# Mutation trials on a minibinder against a putative HAD superfamily hydrolase

The target was a putative hydrolase of the HAD superfamily.

Target sequence: MSGPSVDAVLWDADGVLQHTPPEVWGLATTVVAQFPGALRGAPIDEASIRRAADAVGLGDRIDDVLSVWWTFDVLAPSLATVAQVRAAGTRCYLATNQDAYRAACMRDKAPYDDLLDGAYYSCDVGVAKPDPAFFVHIATDLGIAPERLLFLDDQPANVDGARRAGLNAECWTHSEGLPRLLDVFERYGVGADRAL

Starting minibinder: MDEERKEELRLKLLEIAGKVAYKAVYEGTATREDVEEAREELDDVVEGLKELGIEVKLPPLDEEGVAPDVSDYAKEQAKKLLEQAREVAKKL

In silico complex, binder last:
Amino acid sequence: MSGPSVDAVLWDADGVLQHTPPEVWGLATTVVAQFPGALRGAPIDEASIRRAADAVGLGDRIDDVLSVWWTFDVLAPSLATVAQVRAAGTRCYLATNQDAYRAACMRDKAPYDDLLDGAYYSCDVGVAKPDPAFFVHIATDLGIAPERLLFLDDQPANVDGARRAGLNAECWTHSEGLPRLLDVFERYGVGADRAL
Amino acid sequence: MDEERKEELRLKLLEIAGKVAYKAVYEGTATREDVEEAREELDDVVEGLKELGIEVKLPPLDEEGVAPDVSDYAKEQAKKLLEQAREVAKKL
């Protein structure tokens, strides 16, 4: 039994389209935790990150701390799948929780402007996953009924937030492999080539 | 050797507390299990410090209250764990 047809797919970034090695996140999480509003648009920049690192005794490790904002390896198999989905007629958008500094780095260095139909960063929207308001904003901005959207994220809480907003949502991470993702797409009538 | 291991344990302390605080405060996705797991990992670090002759105490987690949802409890405990880890790390 297939699911409802969808007009667009919303893609999480981290864990889905890009990967940051766990060791890069390590100590940086201590610093990032000092910016509770950053995912919703509160100011953050290199200078404030340096001060926050100093405050927790990580000033000698500042290069390691800052690297998390610059390190996001795009995942070729995932991006190839995005391209196939778009070629088959379904629009694809980024829907990601990012502070403004990392979002700027991603816009500068990742190929998403060329590969996706658009992007929604939580810092720009002013509200973050798993809050259903994030997803309502996207649906409203696109002019697409929530039940005609499919959201993919590796975090169950974010998937639940999307479902509470009325979206179709499925939990998937790149390490589970493309066959599982393609099974999801088949359920929602999203075209992609299984030969990948 | 002891100084290198002490530094390793100091960084582990900060990393464990930082991860749960990140999940609880920054992302808002932490669960009670995340906090409990972080506390167990911190207890392992404390034991490692004790093997070096360094005595550190981490207060127990606060009692579970009648909270609106589990994330409020996780946020408060994760913040406390991070502050406790910071204070210990300053002394190492």

Nothing was measured at the bench; all structures and outcomes below are computational predictions.

## Trial 1: Y22F and G65D

Following Y22F and G65D, the predicted complex was about as stable as before. Binder Tyr22, in helix 1, lay against target Trp25, Thr29 and Val32, and Phe22 kept the same partners, suggesting that the hydroxyl was dispensable. Binder loop position 65 had no lasting contact with the target in either form. The starting design remained the current lead.

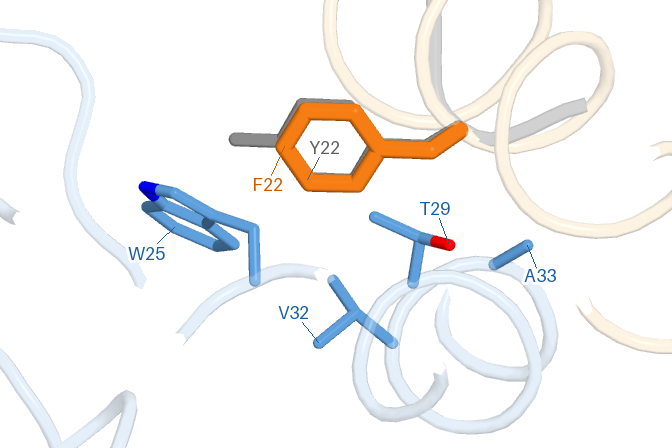
Y22F beside target Trp25, Thr29 and Val32, with the old side chain in gray, the new one in orange and target residues in blue. Here and below, any dashes link polar atoms that lie close in one sampled model; the description keeps to bonds found in a majority of the models.

## Trial 2: R10V, L14Y and A21I

With R10V, L14Y and A21I, the modelled interaction was severely undermined, and the variant was dropped. In binder helix 1, Leu14 had rested on target Leu58 and made a backbone hydrogen bond to target Thr30. Binder Arg10 and Ala21 had only grazed target Gly57 and Ala33, respectively. The variant could not be placed reliably, so crowding by the larger side chains was only a possible explanation.

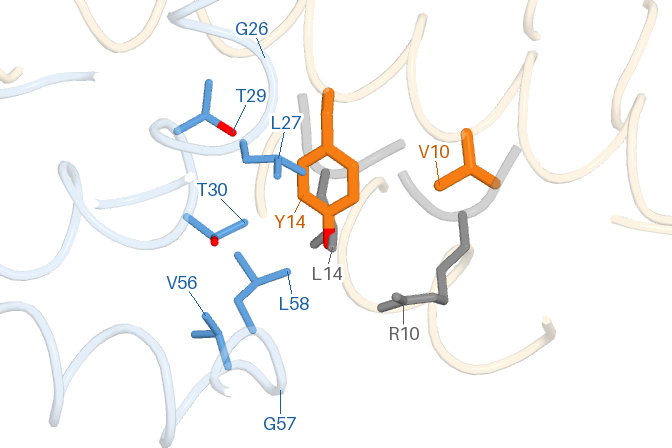
L14Y and R10V near target Thr30, Gly57 and Leu58.

## Trial 3: L14A and E15L

Under L14A and E15L, binding was predicted to be strongly disfavoured, and neither mutation was kept. Alanine removed most of the binder side chain that had met target Leu58, while binder Leu15 replaced a glutamate lying over target Gly26. No dependable binding arrangement emerged. Lost hydrophobic contact at position 14 was a plausible cause, though the mutations were not separated.

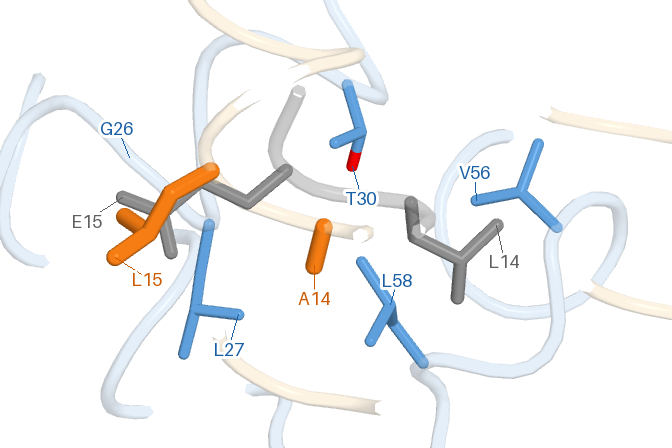
L14A and E15L with target Gly26, Thr30 and Leu58.

## Trial 4: L11V, L14S and R86W

The effect of L11V, L14S and R86W was a large drop in predicted target engagement, leaving the current lead unchanged. The binder leucines that had covered target Leu27 and Leu58 both became shorter residues. In binder helix 3, tryptophan replaced an arginine that had touched target Val56 and hydrogen-bonded to the backbone of target Ala55. Any of these changes could have mattered, and the new geometry was uncertain.

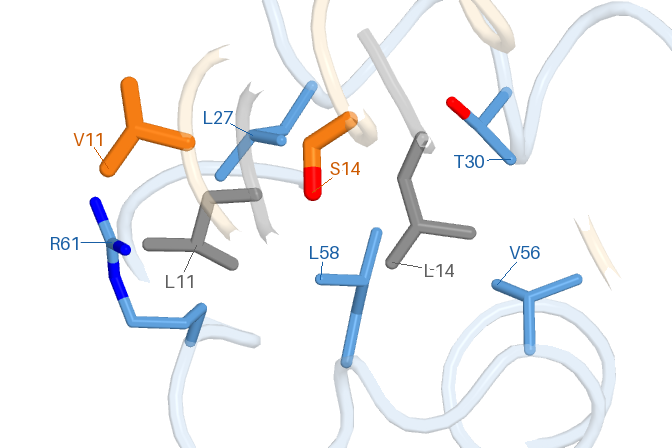
L14S and L11V laid onto the earlier design's pose, near target Leu27, Thr30 and Leu58.

## Trial 5: E15Y and Y26N

The E15Y and Y26N mutant was predicted to be roughly affinity-neutral and was not adopted. Binder Tyr15 still lay over target Gly26. Binder Tyr26, late in helix 1, had contacted target Val32, Phe35 and Leu39 and hydrogen-bonded to target Asp99. Asn26 instead hydrogen-bonded to the backbone of target Val32 and Phe35, and through its own backbone to target Arg40.

Elsewhere, binder Lys19 and Tyr22 lost their packing against target Thr29, and binder Arg86 lost its bond to target Ala55. Gains and losses may have cancelled.

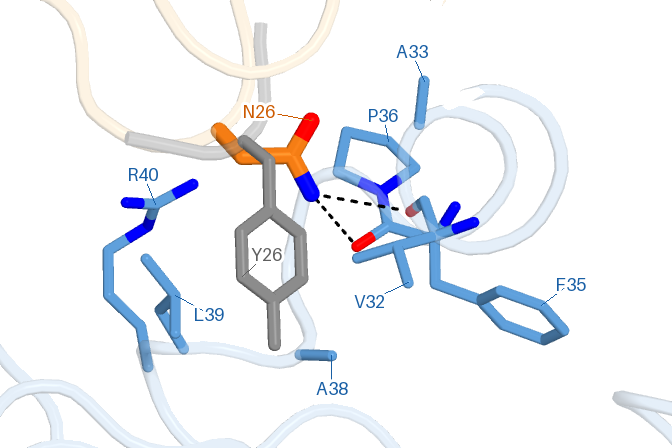
Y26N among target Val32, Phe35, Leu39 and Arg40.

## Trial 6: L11F and Y26E

For the L11F and Y26E variant, predicted affinity fell, so the current lead stood. Binder Phe11 brought a rigid ring to the position facing target Leu27. Binder Glu26 put a charge where tyrosine had met the hydrophobic target residues Val32, Phe35 and Leu39. Burying a carboxylate is generally costly, but the complex was too uncertain to confirm that explanation.

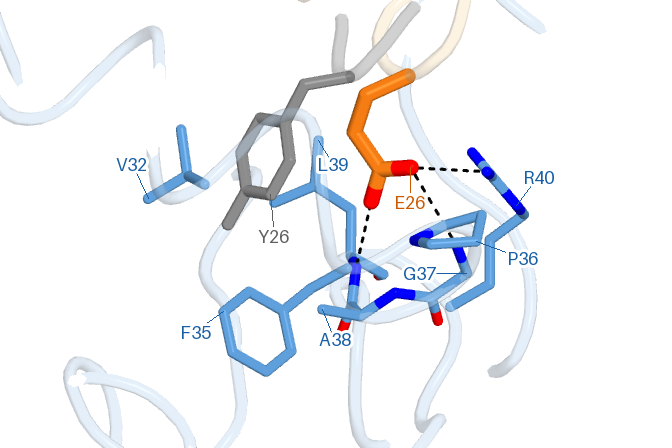
Y26E beside target Val32, Phe35 and Leu39.

## Trial 7: E15Y, L82Q and K90F

Following E15Y, L82Q and K90F, the complex was predicted to be far less stable, and the mutations were discarded. In binder helix 3, Leu82 had brushed target Thr30 and Ala33, and Lys90 had brushed target Ala55. No trustworthy new contacts could be assigned. Since E15Y had been tolerated in trial 5, suspicion fell on the helix 3 mutations, although such faint contacts did not explain the size of the loss.

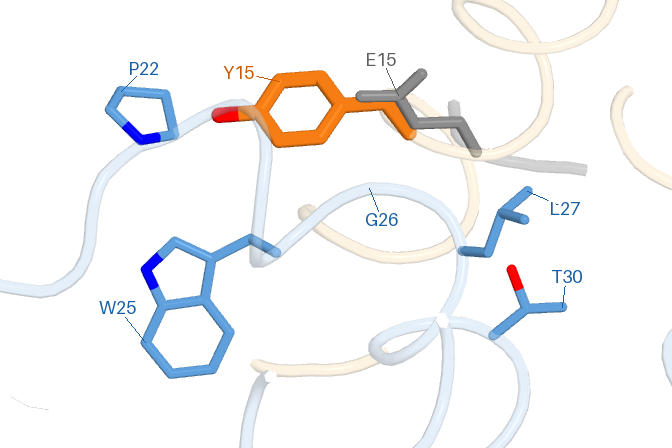
E15Y near target Trp25, Gly26 and Leu27.

## Trial 8: L11I and E27D

Due to L11I and E27D, the computed interaction was weakened, and both were set aside. Binder Leu11 had leaned on target Leu27, while binder Glu27 had only skimmed target Leu39, Lys129 and Pro130. Although both mutations were conservative, the variant found no convincing placement. Isoleucine and aspartate favour helices less than the residues they replaced, which might have unsettled binder helix 1.

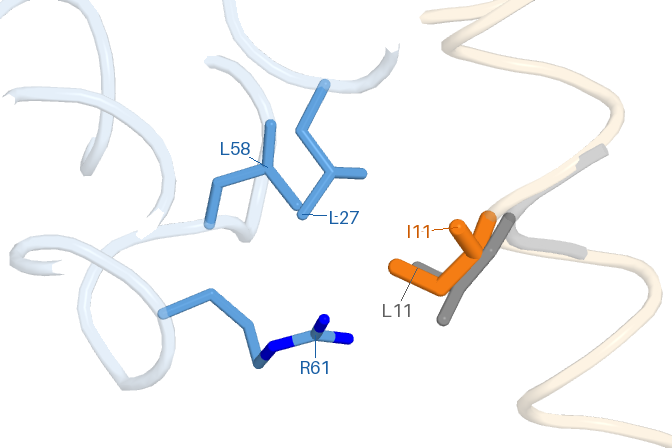
L11I with target Leu27, Leu58 and Arg61.

## Trial 9: A21L, E27K and R86G

Under A21L, E27K and R86G, interaction was expected to be heavily disfavoured, and the current lead was retained. The mutations added bulk near target Ala33, reversed a charge near target Lys129, and removed the side chain that had reached target Ala55 and Val56. Crowding, repulsion and lost contact were all possible, with no reliable structure to distinguish them.

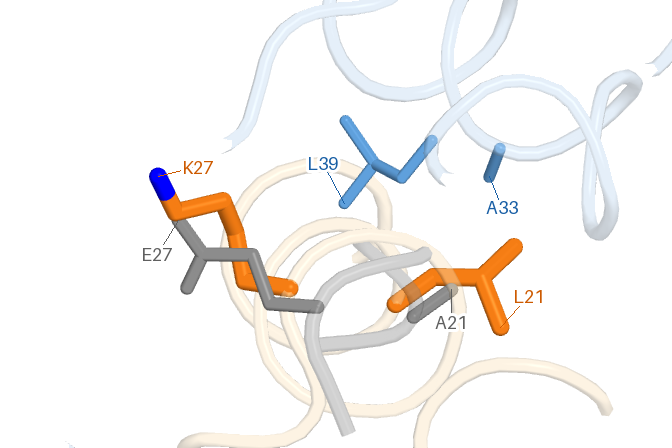
E27K and A21L near target Ala33 and Leu39.

## Trial 10: R10T and Y22L

The effect of R10T and Y22L was reduced target engagement in the prediction, and neither went forward. Binder Leu22 kept the tyrosine's partners, target Trp25, Thr29 and Val32, while binder Thr10 made no persistent contact. Binder Leu82 gained contact with target Thr30, but binder Leu14 lost its hold on target Thr30 and Leu58, and binder Lys19 its packing with target Thr29. This suggested that helix 1 sat less well.

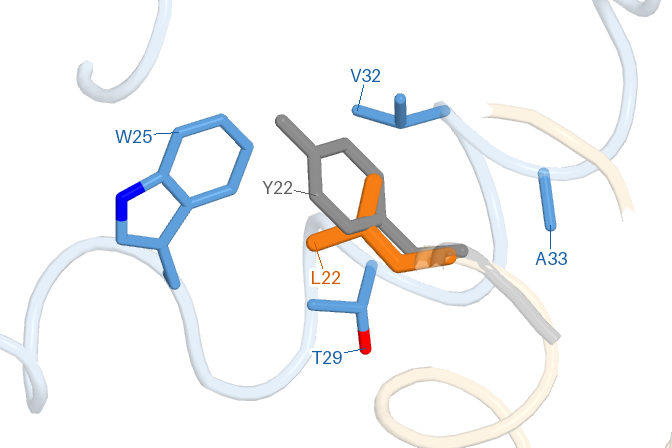
Y22L against target Trp25, Thr29 and Val32.

## Trial 11: L14N, Y22L and Y26M

The L14N, Y22L and Y26M mutant was predicted to be strongly affinity-reducing and was rejected. Binder helix 1 lost both aromatic rings that had met target Val32, and a polar amide replaced the leucine facing target Leu58. The bound arrangement was unresolved; disturbing hydrophobic contacts along so much of the helix may have been responsible.

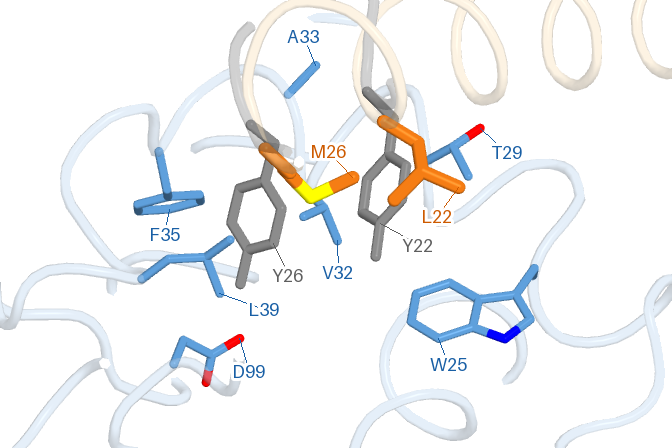
Y26M and Y22L laid onto the earlier design's pose, with target Trp25, Val32, Leu39 and Asp99.

## Trial 12: T29S and R86K

For the T29S and R86K variant, predicted affinity rose, and it became the current lead. Binder Thr29, in a loop, had lightly touched target Pro130 and Ala157, whereas Ser29 had no consistent partner. Binder Lys86 stayed against target Val56 but lacked the arginine's hydrogen bond to the target Ala55 backbone. The contacts did not explain the gain.

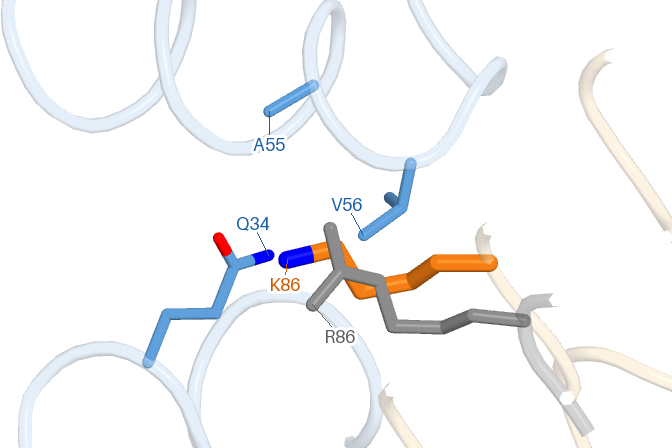
R86K beside target Ala55 and Val56.

## Trial 13: Y26N, G28Q and S71E

Following Y26N, G28Q and S71E, the modelled complex was more stable, and all three joined the current lead. Binder Tyr26 had rested among target Val32, Phe35 and Leu39. Asn26 kept the Leu39 contact, hydrogen-bonded to the backbone of the other two, and used its own backbone to bond to target Arg40. Binder loop residue Gln28 also lay against Arg40, where glycine had made no stable contact.

Position 71, in binder helix 3, stayed off the interface. Binder Leu11 lost contact with target Leu27, and binder Lys19 lost its backbone bond to target Thr29. Since the Y26N variant in trial 5 had been neutral, the benefit may have depended on the accompanying mutations.

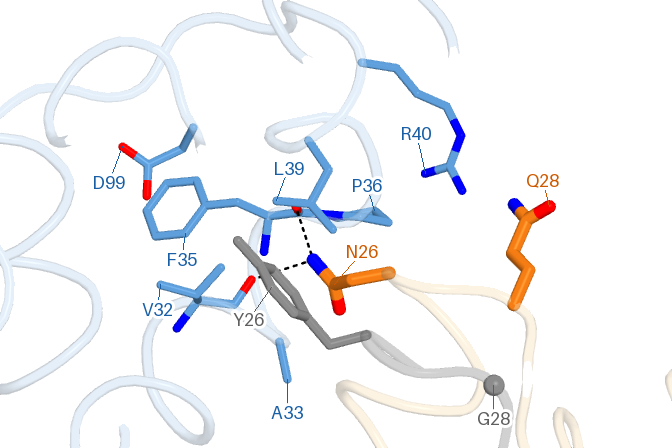
Y26N and G28Q with target Val32, Phe35, Leu39 and Arg40.

## Trial 14: A21I, Y22N and K90I

With A21I, Y22N and K90I, the predicted interaction was badly undermined, and the variant was abandoned. Binder Asn22 lacked the ring that had covered target Thr29 and Val32, and the isoleucines replaced binder residues that had just reached target Ala33 and Ala55. No credible binding mode remained. As in trials 2 and 9, enlarging binder Ala21 accompanied a large loss, hinting at limited room.

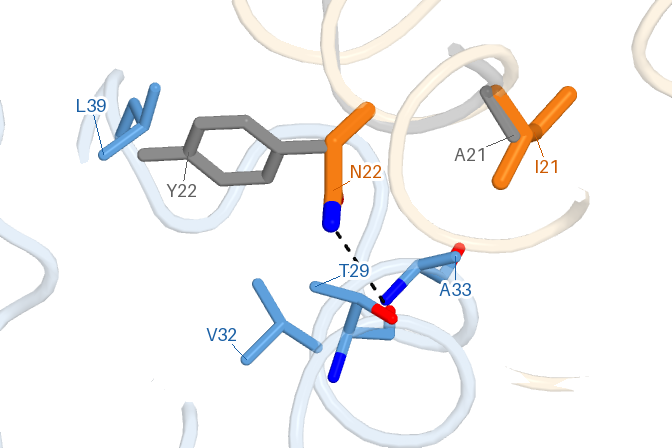
Y22N and A21I near target Thr29, Val32 and Ala33.

## Trial 15: N26F and S29R

Under N26F and S29R, binding was computed to be strongly disfavoured, and the current lead held. Binder Phe26 touched target Val32 and Leu39 but made none of the asparagine's hydrogen bonds. Binder Ser29, which by now sat against target Pro130, gave way to an arginine bonded to target Gln155. Binder Glu7 also lost a salt bridge to target Arg61. Added packing by binder Leu11, Leu14 and Lys19 apparently could not compensate.

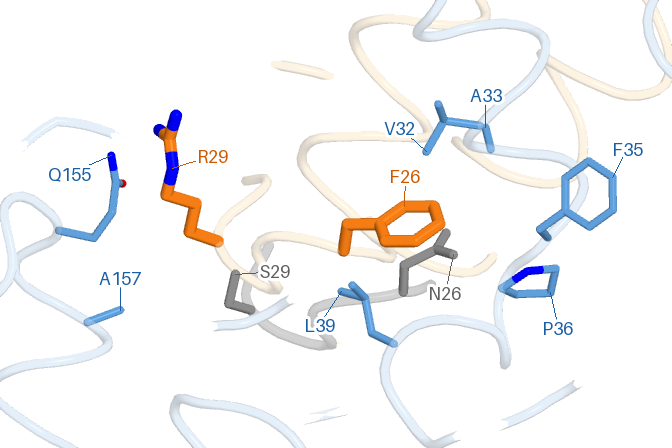
N26F and S29R with target Val32, Leu39 and Gln155.

## Trial 16: L14M and N26L

The effect of L14M and N26L was a steep reduction in modelled engagement, and neither was retained. Binder Met14 kept the backbone bond to target Thr30 but lay against target Thr30 and Val56 instead of Leu58. Binder Leu11 regained target Leu27.

Binder Leu26 contacted target Val32, Ala33, Pro36 and Leu39 and kept the backbone bond to target Arg40. Although similar to asparagine in size, its side chain could not hydrogen-bond to the target backbone. Together with trial 15, this suggested that those bonds mattered more than extra nonpolar contact.

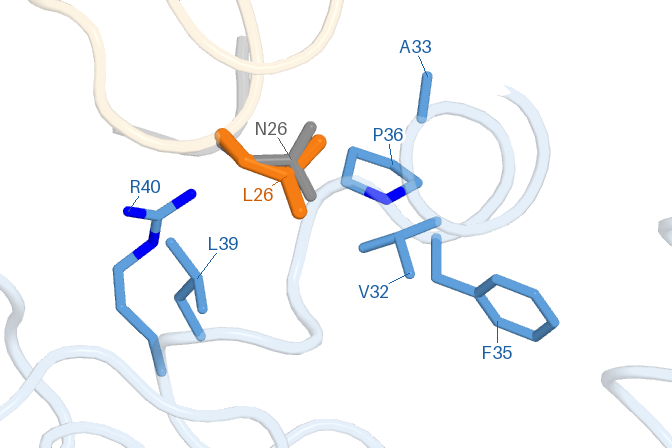
N26L among target Val32, Ala33, Pro36, Leu39 and Arg40.

## Trial 17: Y22F

The Y22F mutant was predicted to be affinity-enhancing and became the current lead. Binder Phe22 covered target Thr29 and Val32 as tyrosine had, while binder Glu7 lost its salt bridge to target Arg61. The gain belonged to this mutation alone, but the contacts did not account for it. Y22F had been neutral alongside G65D in trial 1, so either G65D masked a benefit or the intervening mutations changed the setting.

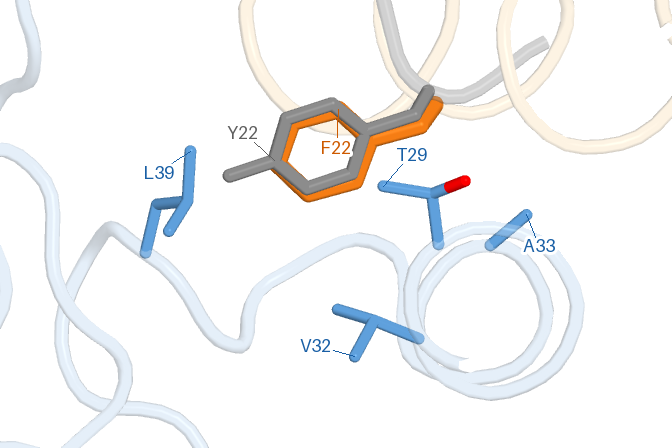
Y22F against target Thr29 and Val32.

## Trial 18: S29V, V70A and K86R

For the S29V, V70A and K86R variant, computed affinity fell, and the mutations were not kept. Binder Val29 added target Ala157 to the serine's contact with target Pro130, and binder Arg86 met target Val56 as lysine had. Binder position 70, in helix 3, had no regular target partner before or after. Binder Arg10 lost a salt bridge to target Asp60, which may have contributed.

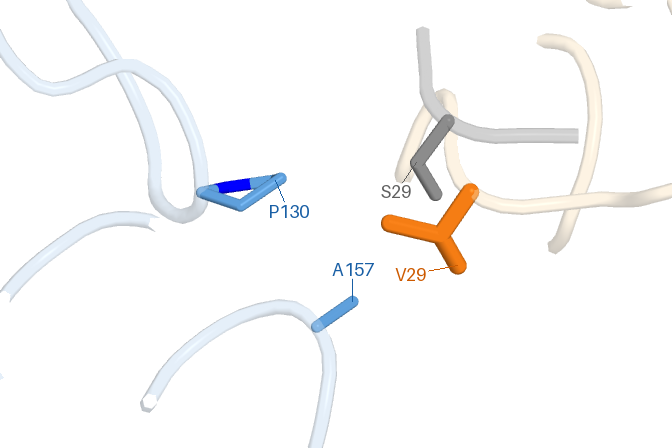
S29V beside target Pro130 and Ala157.

## Final design: Y22F, Y26N, G28Q, T29S, S71E and R86K

The best design came from trial 17 and included the mutations from trials 12 and 13. It was predicted to bind far better than the starting design, with a confidently modelled interface.

Final sequence: MDEERKEELRLKLLEIAGKVAFKAVNEQSATREDVEEAREELDDVVEGLKELGIEVKLPPLDEEGVAPDVEDYAKEQAKKLLEQAKEVAKKL

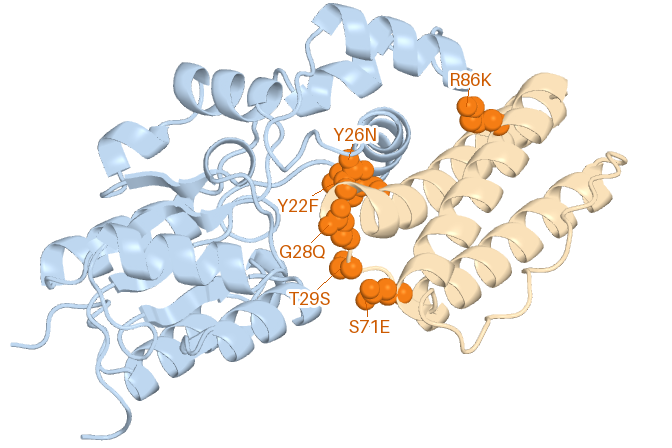
The final complex, with the target in pale blue, the binder in pale orange and side chains that differ from the start as orange spheres.

## What the predictions favoured for this target

Binder helix 1 carried most of the interface. The predictions favoured leucines at binder positions 11 and 14, against target Leu27 and Leu58, and an aromatic ring at 22, ultimately phenylalanine, over target Thr29 and Val32. Binder Glu15 and Lys19 lay over target Gly26, and binder Val25 met target Pro36. Binder Arg10 bonded to the target Gly57 backbone and paired with target Asp60, although the like charge of binder Glu7 remained close to that aspartate.

At binder position 26, the later designs favoured asparagine, a small amide able to bond to the backbone of target Val32 and Phe35. Supporting contacts came from binder Gln28 on target Arg40, binder Ser29 on target Pro130 and binder Lys86 on target Val56.

The predictions argued against replacing binder Leu11 or Leu14, enlarging Ala21, removing the ring at 22, or exchanging Asn26 for a hydrophobic residue. Only Y22F was tested alone, so these cautions rested on recurring patterns among combined mutations.